Swapping residues in a nanobody against a bacterial protein-tyrosine-phosphatase

The target was a protein-tyrosine-phosphatase from Bacteroidales; the sequence shown may be one domain of it.

Target sequence: MKRVVFVCTGNACRSPFAECVLRTLLEREGIQDVEVCSMGTLSWGQNPRDEVMTRVASEMGYRMTGETAPLNHRPLSAADRIIVFTRGHRDAVTRVLGYNYWDRIILFDQWAFGTDTEVEDPNFQSEAVYRRVARHIEEGCRRKLHEFR
Starting binder, a nanobody (VHH), numbered sequentially along the chain: EVQLVESGGGLVQPGGSLRLSCAASGRTAYLYSVAWFRQAPGQEREFVAGISFLDDSTLYADSVRGRFTNSRDNSKNTLYLQMNSLRAEDTAVYYCAAVHVYYGTVPLDPDDYNYWGQGTLVTVSS

Folding the sequences together gives this model.
Amino acid sequence: MKRVVFVCTGNACRSPFAECVLRTLLEREGIQDVEVCSMGTLSWGQNPRDEVMTRVASEMGYRMTGETAPLNHRPLSAADRIIVFTRGHRDAVTRVLGYNYWDRIILFDQWAFGTDTEVEDPNFQSEAVYRRVARHIEEGCRRKLHEFR
Amino acid sequence: EVQLVESGGGLVQPGGSLRLSCAASGRTAYLYSVAWFRQAPGQEREFVAGISFLDDSTLYADSVRGRFTNSRDNSKNTLYLQMNSLRAEDTAVYYCAAVHVYYGTVPLDPDDYNYWGQGTLVTVSS
Repeated sequence: MKRVVFVCTGNACRSPFAECVLRTLLEREGIQDVEVCSMGTLSWGQNPRDEVMTRVASEMGYRMTGETAPLNHRPLSAADRIIVFTRGHRDAVTRVLGYNYWDRIILFDQWAFGTDTEVEDPNFQSEAVYRRVARHIEEGCRRKLHEFR
Repeated sequence: EVQLVESGGGLVQPGGSLRLSCAASGRTAYLYSVAWFRQAPGQEREFVAGISFLDDSTLYADSVRGRFTNSRDNSKNTLYLQMNSLRAEDTAVYYCAAVHVYYGTVPLDPDDYNYWGQGTLVTVSS
């Protein structure tokens, strides 16, 4: 069982969207033995997902579900890949796991596109920003789907 | 939108204890800090205690350090203020406030806070 964890700040927008996208794409390809989940770096969890991103996901053919969850050492330490959207997220995961796990942590844009860029936070911004971020994440997940074959 | 509802205020004797609750609901996923402020009659609101959700750091006003303790229950989206060794000068309306903008630390200035509860009265009197 390969384990992939997406991490963003609130676990309401970027990471749960990436989770539902990658999970859905894997299911459509018949790829089994891959578990996808997501977490947030803020310690306050069990909040609803972002309403705008949930709607955008639905329009794009994905179903974003569940509640926000803070970082949890056990599932993080069991992950084969931890994908973060900013360097701040990487720092937060490193504080939980220690630097012995650093080679499992990669920026989304580095993982998906080979670029040294961060994925912007759409929270409290226009719906156009949400849609741009969603399309970017979906494209990245599609590009990297082959990694799980 | 975020709603904050304080509870747990009341009348207590000097030296007594009280626990305040702040229940948060609505768009709570991006709250960076929550803090307690208090306002006595004729005075400005003053910072009492706060917590950052980025690193779980806590900050206390000098007047309450050692007597008041923040805590939280993430499963209920609720923060608590445990107030021990209460004094007459602790008499005030206590407000819960939250911020959704990154400040790096718990802000001390009430004007930096985006959301406010309606307050709960604490009276310390014999």

Every structure here, and every verdict on whether a swap helped or hurt binding, was computed rather than measured, so whether any of these designs really binds is unknown.

1. The first trial put phenylalanine in place of Gly26 and leucine in place of Ala29, both in the binder's CDR1. Predicted affinity was far lower, so neither swap was kept. In the starting design, Ala29 lay against the target's Asn47, while Gly26 made only slight contact with the target's Pro48. The model could not place the variant reliably. Two larger, greasy side chains may have been too bulky for this spot, but the pair could not be told apart.

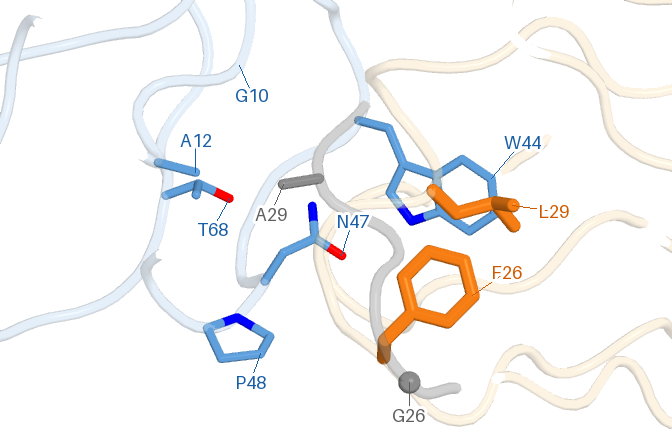
Phenylalanine in place of Gly26 and leucine in place of Ala29, laid onto the earlier pose near the target's Gly10, Ala12, Trp44, Asn47, Pro48 and Thr68; old side chains are gray, new ones orange and target residues blue. The close-ups each come from a single predicted structure, whose polar contacts are dashed; some don't hold up in repeat predictions, and the text doesn't count them.

2. The next trial made one swap in the starting design: leucine in place of Ala29. It came out far behind in the prediction, and the starting design remained the best design so far. Again no dependable pose emerged to replace the contact with the target's Asn47. This swap alone was therefore enough for a large predicted loss, perhaps because leucine is bulkier than alanine and no better matched to a polar neighbor. What phenylalanine at position 26 did by itself stayed unknown.

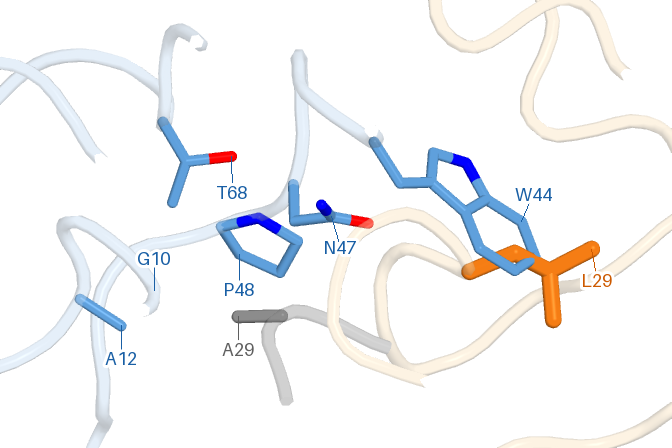
Leucine in place of Ala29, laid onto the earlier pose with the target's Gly10, Ala12, Trp44, Asn47, Pro48 and Thr68.

3. This trial placed glycine in place of Phe53, in the binder's CDR2. The variant was a poorer predicted binder and was set aside. Phe53 had rested on the target's Leu42 and Trp44, and its backbone had hydrogen-bonded to the target's Ser43. The variant's pose was too uncertain to show what survived. Glycine has no side chain to cover those two nonpolar residues, which probably contributed to the loss.

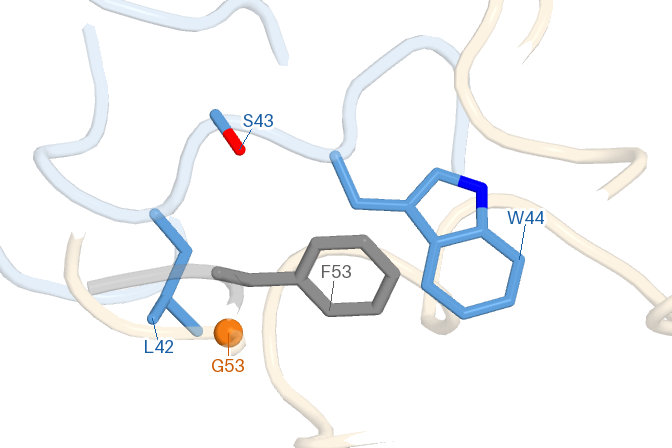
Glycine in place of Phe53, laid onto the earlier pose with the target's Leu42, Ser43 and Trp44.

4. Here valine went in place of Tyr30, in CDR1. Predicted affinity increased, and the swap was carried forward. Tyr30 had touched the target's Gly10, Asp121 and Asn123, with a hydrogen bond to Asp121. Val30 gave those up and settled against the target's Phe124 instead. A likely reason is that a compact nonpolar side chain suited that aromatic neighbor, enough to outweigh the lost hydrogen bond.

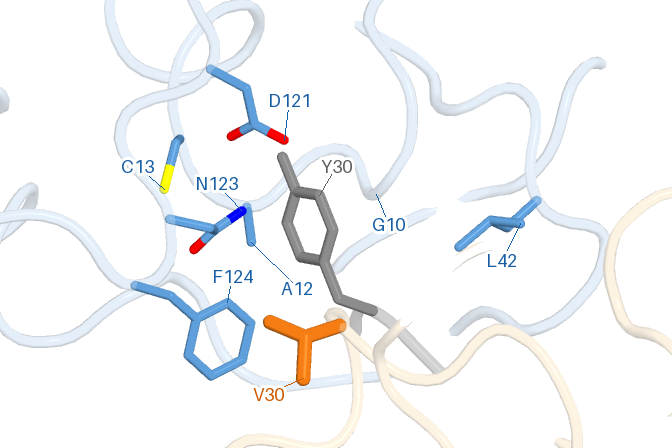
Valine in place of Tyr30, with the target's Gly10, Ala12, Cys13, Leu42, Asp121, Asn123 and Phe124.

5. Two swaps were made together: proline in place of Leu54 in CDR2, and phenylalanine in place of Tyr115 in CDR3. Predicted affinity was far lower, and the design with Val30 remained the best so far. Leu54 had sat against the target's Leu42, whereas Tyr115 only grazed the target's Phe124. The new pose could not be trusted. Proline's smaller side chain may have covered Leu42 less well, though the trial did not separate the two swaps.

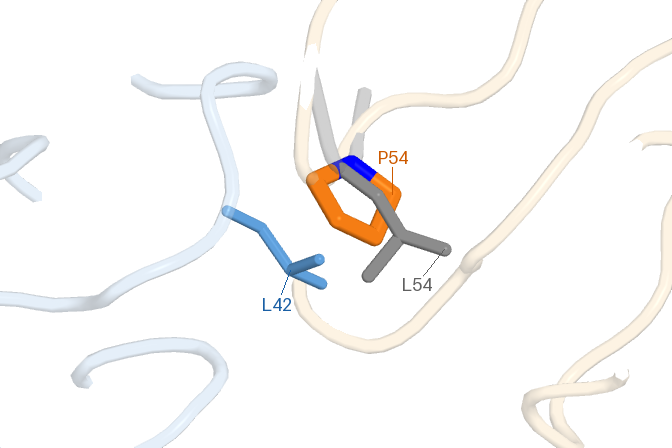
Proline in place of Leu54, with the target's Leu42.

6. This trial put tyrosine in place of Val30, restoring the starting residue, and glycine in place of Leu31, next to it in CDR1. The pair came out far behind in the prediction, and neither was kept. Val30 had lain against the target's Phe124, and Leu31 had made slight contact with the target's Leu42. No reliable pose replaced them. Losing nonpolar side chains at two adjacent positions may explain the fall, with the shares unknown.

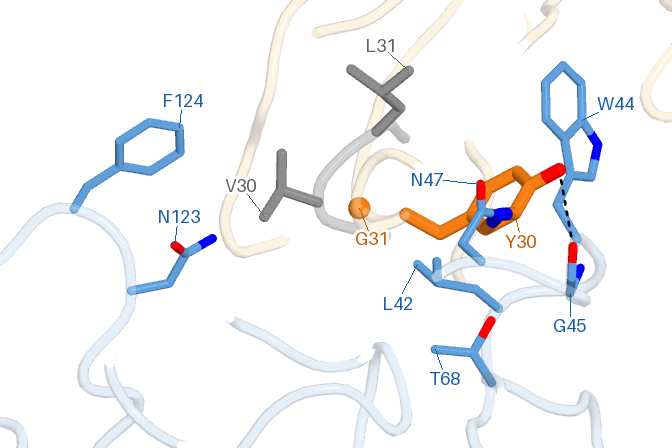
Tyrosine in place of Val30 and glycine in place of Leu31, with the target's Leu42, Trp44, Gly45, Asn47, Thr68, Asn123 and Phe124.

7. Lysine went in place of Arg27 in CDR1, together with aspartate in place of Tyr102 in CDR3. The result was a better predicted binder, and both swaps were carried forward. Lys27 kept its predecessor's salt bridge with the target's Asp50 and hydrogen bonds to the target's Asn123 and Tyr130, but no longer lay against Phe124. Position 102 had no lasting contact with the target before or after. The contacts show what was preserved, not why the prediction improved.

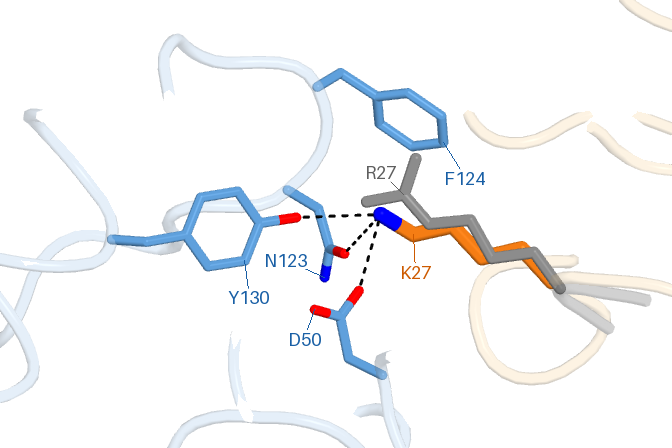
Lysine in place of Arg27, with the target's Asp50, Asn123, Phe124 and Tyr130.

8. Serine was placed at two positions, in place of Lys27 in CDR1 and in place of Asp56 in CDR2. Predicted affinity decreased greatly, so the best design so far kept both original residues. Lys27 had formed the salt bridge with the target's Asp50, and Asp56 had hydrogen-bonded to the target's Ser43. The variant's pose was unclear. Serine carries no charge and cannot form a salt bridge with Asp50, a probable part of the loss, though the second swap may also have mattered.

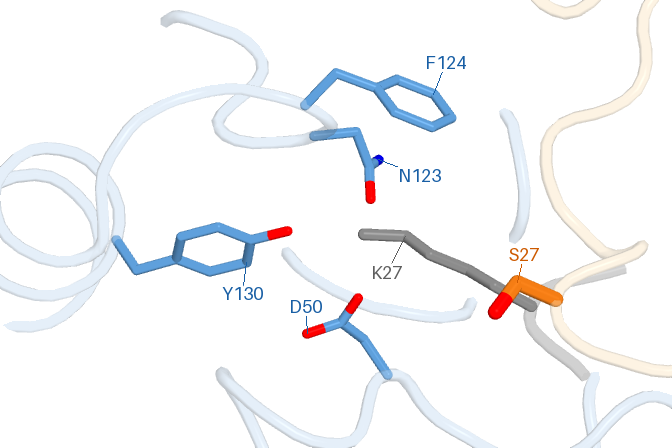
Serine in place of Lys27, with the target's Asp50, Asn123, Phe124 and Tyr130.

9. This trial combined arginine in place of Lys27 with glycine in place of Asp56. Predicted affinity was lower, and neither swap was kept. Arg27 held the salt bridge and hydrogen bonds and regained contact with the target's Phe124. Gly56, however, only brushed the target's Ser43, and the hydrogen bond there was gone. That loss is a plausible cause, but the trial did not isolate it.

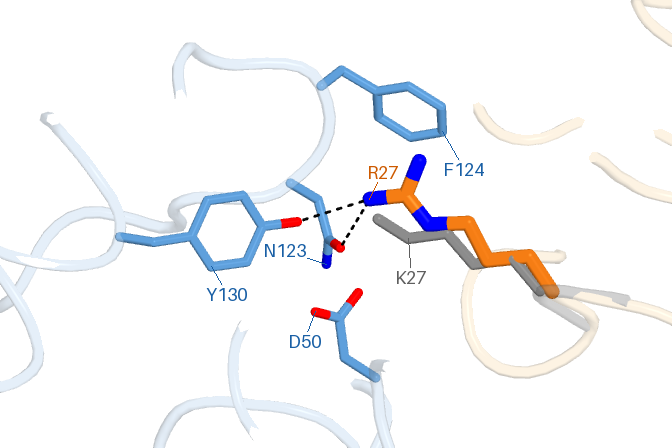
Arginine in place of Lys27, with the target's Asp50, Asn123, Phe124 and Tyr130.

10. Arginine again went in place of Lys27, now with leucine in place of Val30. The pair was a poorer predicted binder and was dropped. Arg27 made the same charged and polar contacts and also touched the target's Phe124, while Leu30 met the same two target residues as Val30, Asn123 and Phe124. Nothing in these contacts explains the decline.

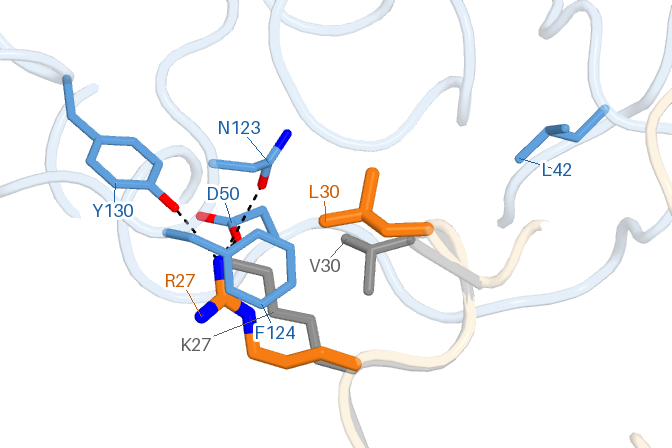
Arginine in place of Lys27 and leucine in place of Val30, with the target's Leu42, Asp50, Asn123, Phe124 and Tyr130.

11. Phenylalanine went in place of Leu31 in CDR1, and glutamate in place of Leu108 in CDR3. This variant came out ahead in the prediction, and both swaps were carried forward. Leu31 had only skimmed the target's Leu42 and Trp44; Phe31 lay firmly against Trp44, a natural partner for an aromatic ring. Position 108 had no lasting target contact either way. Elsewhere, Lys27 now touched Phe124, and Asn74 hydrogen-bonded to the backbone of Ser43, while Asn77 lost its hydrogen bond to Trp44. Phe31 is the likelier contributor, but the pair was not split.

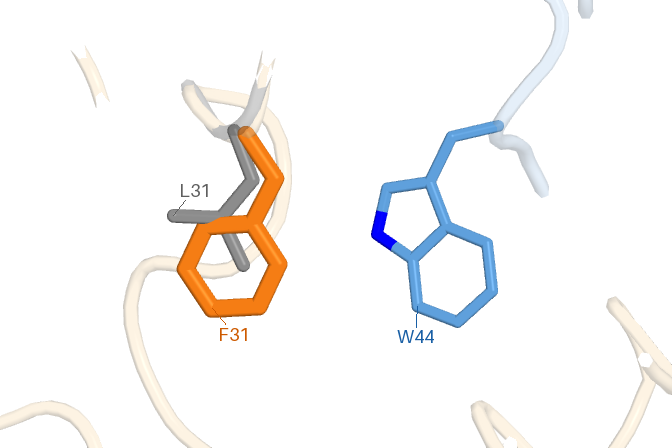
Phenylalanine in place of Leu31, with the target's Trp44.

12. Glycine went in place of Ala29, and tyrosine in place of Val30. Predicted affinity was far lower, and the best design so far did not change. Gly29 made only faint contact with the target's Gly10, Leu42 and Asn47. Tyr30 touched the target's Ala12, Asn123 and Phe124 and hydrogen-bonded to Asp50. Those added contacts did not rescue the design; the weakened contact at position 29 may be one reason.

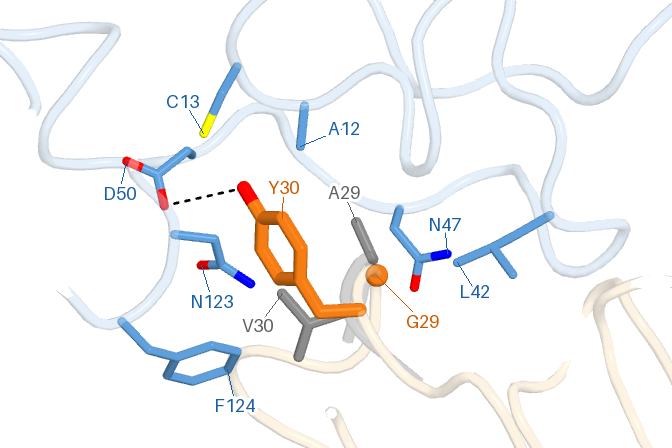
Glycine in place of Ala29 and tyrosine in place of Val30, with the target's Ala12, Cys13, Leu42, Asn47, Asp50, Asn123 and Phe124.

13. Methionine was placed at two CDR1 positions, in place of Ala29 and in place of Phe31. The variant came out far behind in the prediction and was discarded. It replaced the small residue beside the target's Asn47 and the aromatic one against the target's Trp44, and no trustworthy pose resulted. Extra bulk at 29 and a lost ring at 31 are both reasonable suspects.

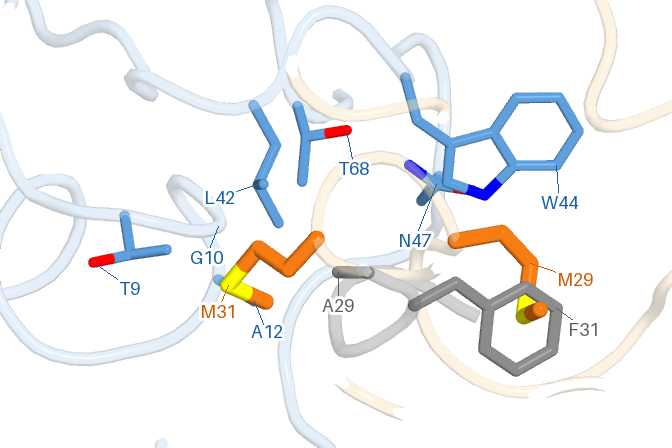
Methionine in place of Ala29 and of Phe31, laid onto the earlier pose with the target's Thr9, Gly10, Ala12, Leu42, Trp44, Asn47 and Thr68.

14. In CDR2, tryptophan went in place of Leu54 and glutamate in place of Asp56. Predicted affinity decreased greatly, and neither swap was kept. Trp54 made only loose contact with the target's Thr41, Leu42 and Arg95, and Glu56 touched the target's Ser43 without the former hydrogen bond. Phe31 and Asn74 also lost their contact with Trp44. Tryptophan may simply have been too large for leucine's place, though glutamate changed alongside it.

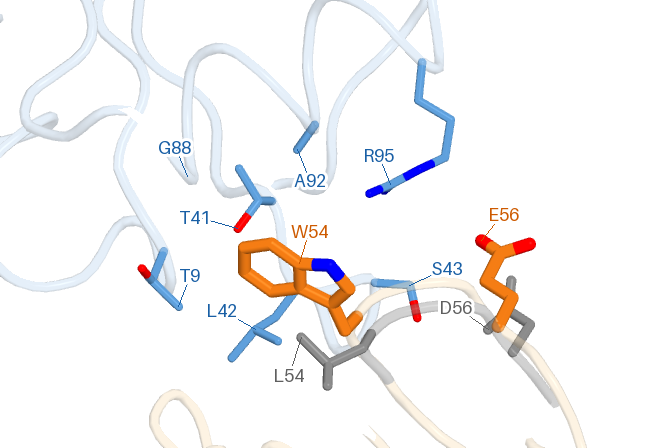
Tryptophan in place of Leu54 and glutamate in place of Asp56, with the target's Thr9, Thr41, Leu42, Ser43, Gly88, Ala92 and Arg95.

15. Tyrosine went in place of Phe53 in CDR2, with histidine in place of Tyr115 in CDR3. The pair was a far poorer predicted binder, so Phe53 and Tyr115 stayed. Phe53 had covered the target's Leu42 and Trp44; Tyr115 had touched Phe124 only lightly. The new pose was unreliable. Tyrosine keeps the ring but adds a polar group, which may fit poorly against Leu42, yet histidine's part remained unknown.

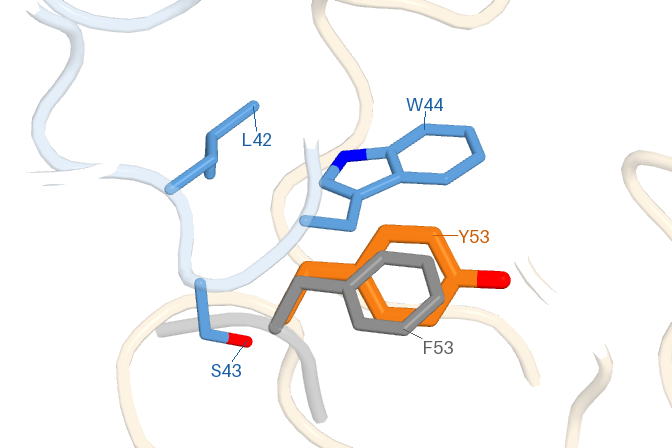
Tyrosine in place of Phe53, with the target's Leu42, Ser43 and Trp44.

16. Isoleucine went in place of Tyr32 in CDR1, and leucine in place of Tyr115 in CDR3. Predicted affinity was far lower, and both swaps were dropped. Tyr32 had lain against the target's Thr9 and Leu42, and the model gave no clear replacement for that contact. Isoleucine lacks both the ring and the polar group of tyrosine, a possible reason, but again position 115 had changed too.

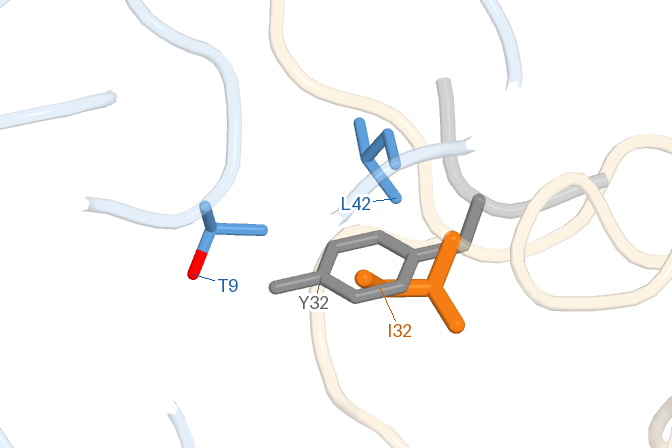
Isoleucine in place of Tyr32, with the target's Thr9 and Leu42.

17. A single swap put glutamate in place of Asp56. It came out behind in the prediction, and Asp56 was retained. Glu56 touched the target's Ser43 but lost the hydrogen bond that Asp56 had made. Charge was unchanged, so the longer side chain was probably the problem. The loss was smaller than when tryptophan at 54 accompanied the same swap, which hints that the tryptophan did harm as well.

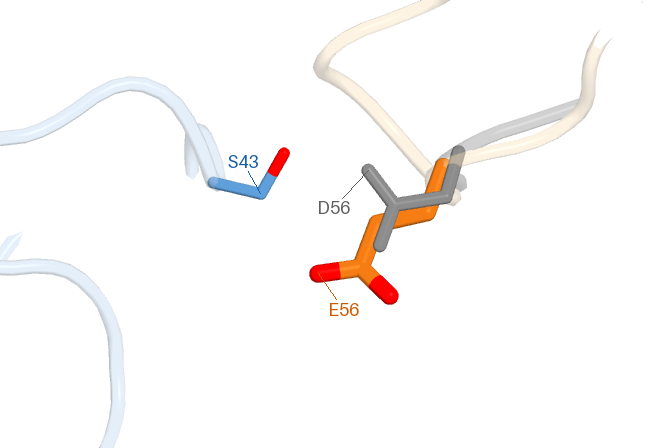
Glutamate in place of Asp56, with the target's Ser43.

The overall best was the design from trial 11, with Lys27, Val30, Phe31, Asp102 and Glu108 in place of the starting residues. Its predicted affinity was far higher than the starting design's, and its modelled interface carried moderate confidence.

Final binder sequence: EVQLVESGGGLVQPGGSLRLSCAASGKTAVFYSVAWFRQAPGQEREFVAGISFLDDSTLYADSVRGRFTNSRDNSKNTLYLQMNSLRAEDTAVYYCAAVHVDYGTVPEDPDDYNYWGQGTLVTVSS

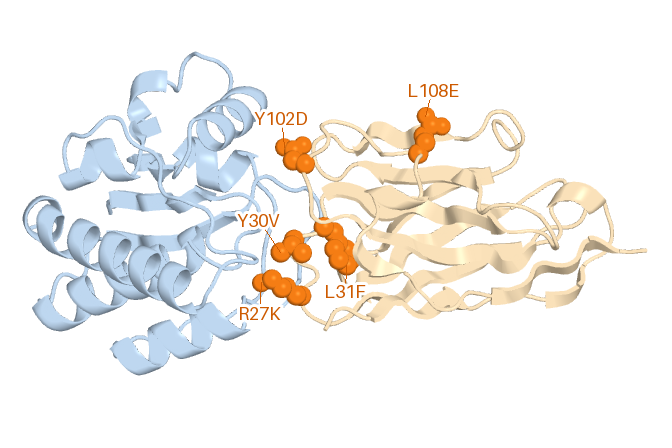
The whole final complex, with the target pale blue, the binder pale orange and the side chains that differ from the start as orange spheres.

What the predictions favored for this target was a binder whose CDR1 and CDR2 surround the target's loop from Leu42 to Asn47, with CDR1 also reaching Asp50 and Phe124. Position 27 called for a positive charge facing Asp50: lysine was in the best design, and arginine kept the salt bridge but trailed in both pairs that reintroduced it. Position 29 favored alanine; leucine alone was far worse, and glycine and methionine fared badly in pairs. Position 30 favored small, nonpolar valine over tyrosine, and position 31 probably an aromatic ring against Trp44. Tyr32 and Leu54 were best left alone, although their replacements were tested only in pairs. Phe53 seemed to need a nonpolar ring over Leu42 and Trp44: glycine alone was worse, and tyrosine failed in company. Asp56 favored a short, acidic side chain able to hydrogen-bond with Ser43. The swaps to avoid were extra bulk at 29, an uncharged residue at 27 and a lengthened side chain at 56. The gains that came with Asp102 and Glu108 cannot be assigned to them, since neither was tried alone or made lasting contact with the target.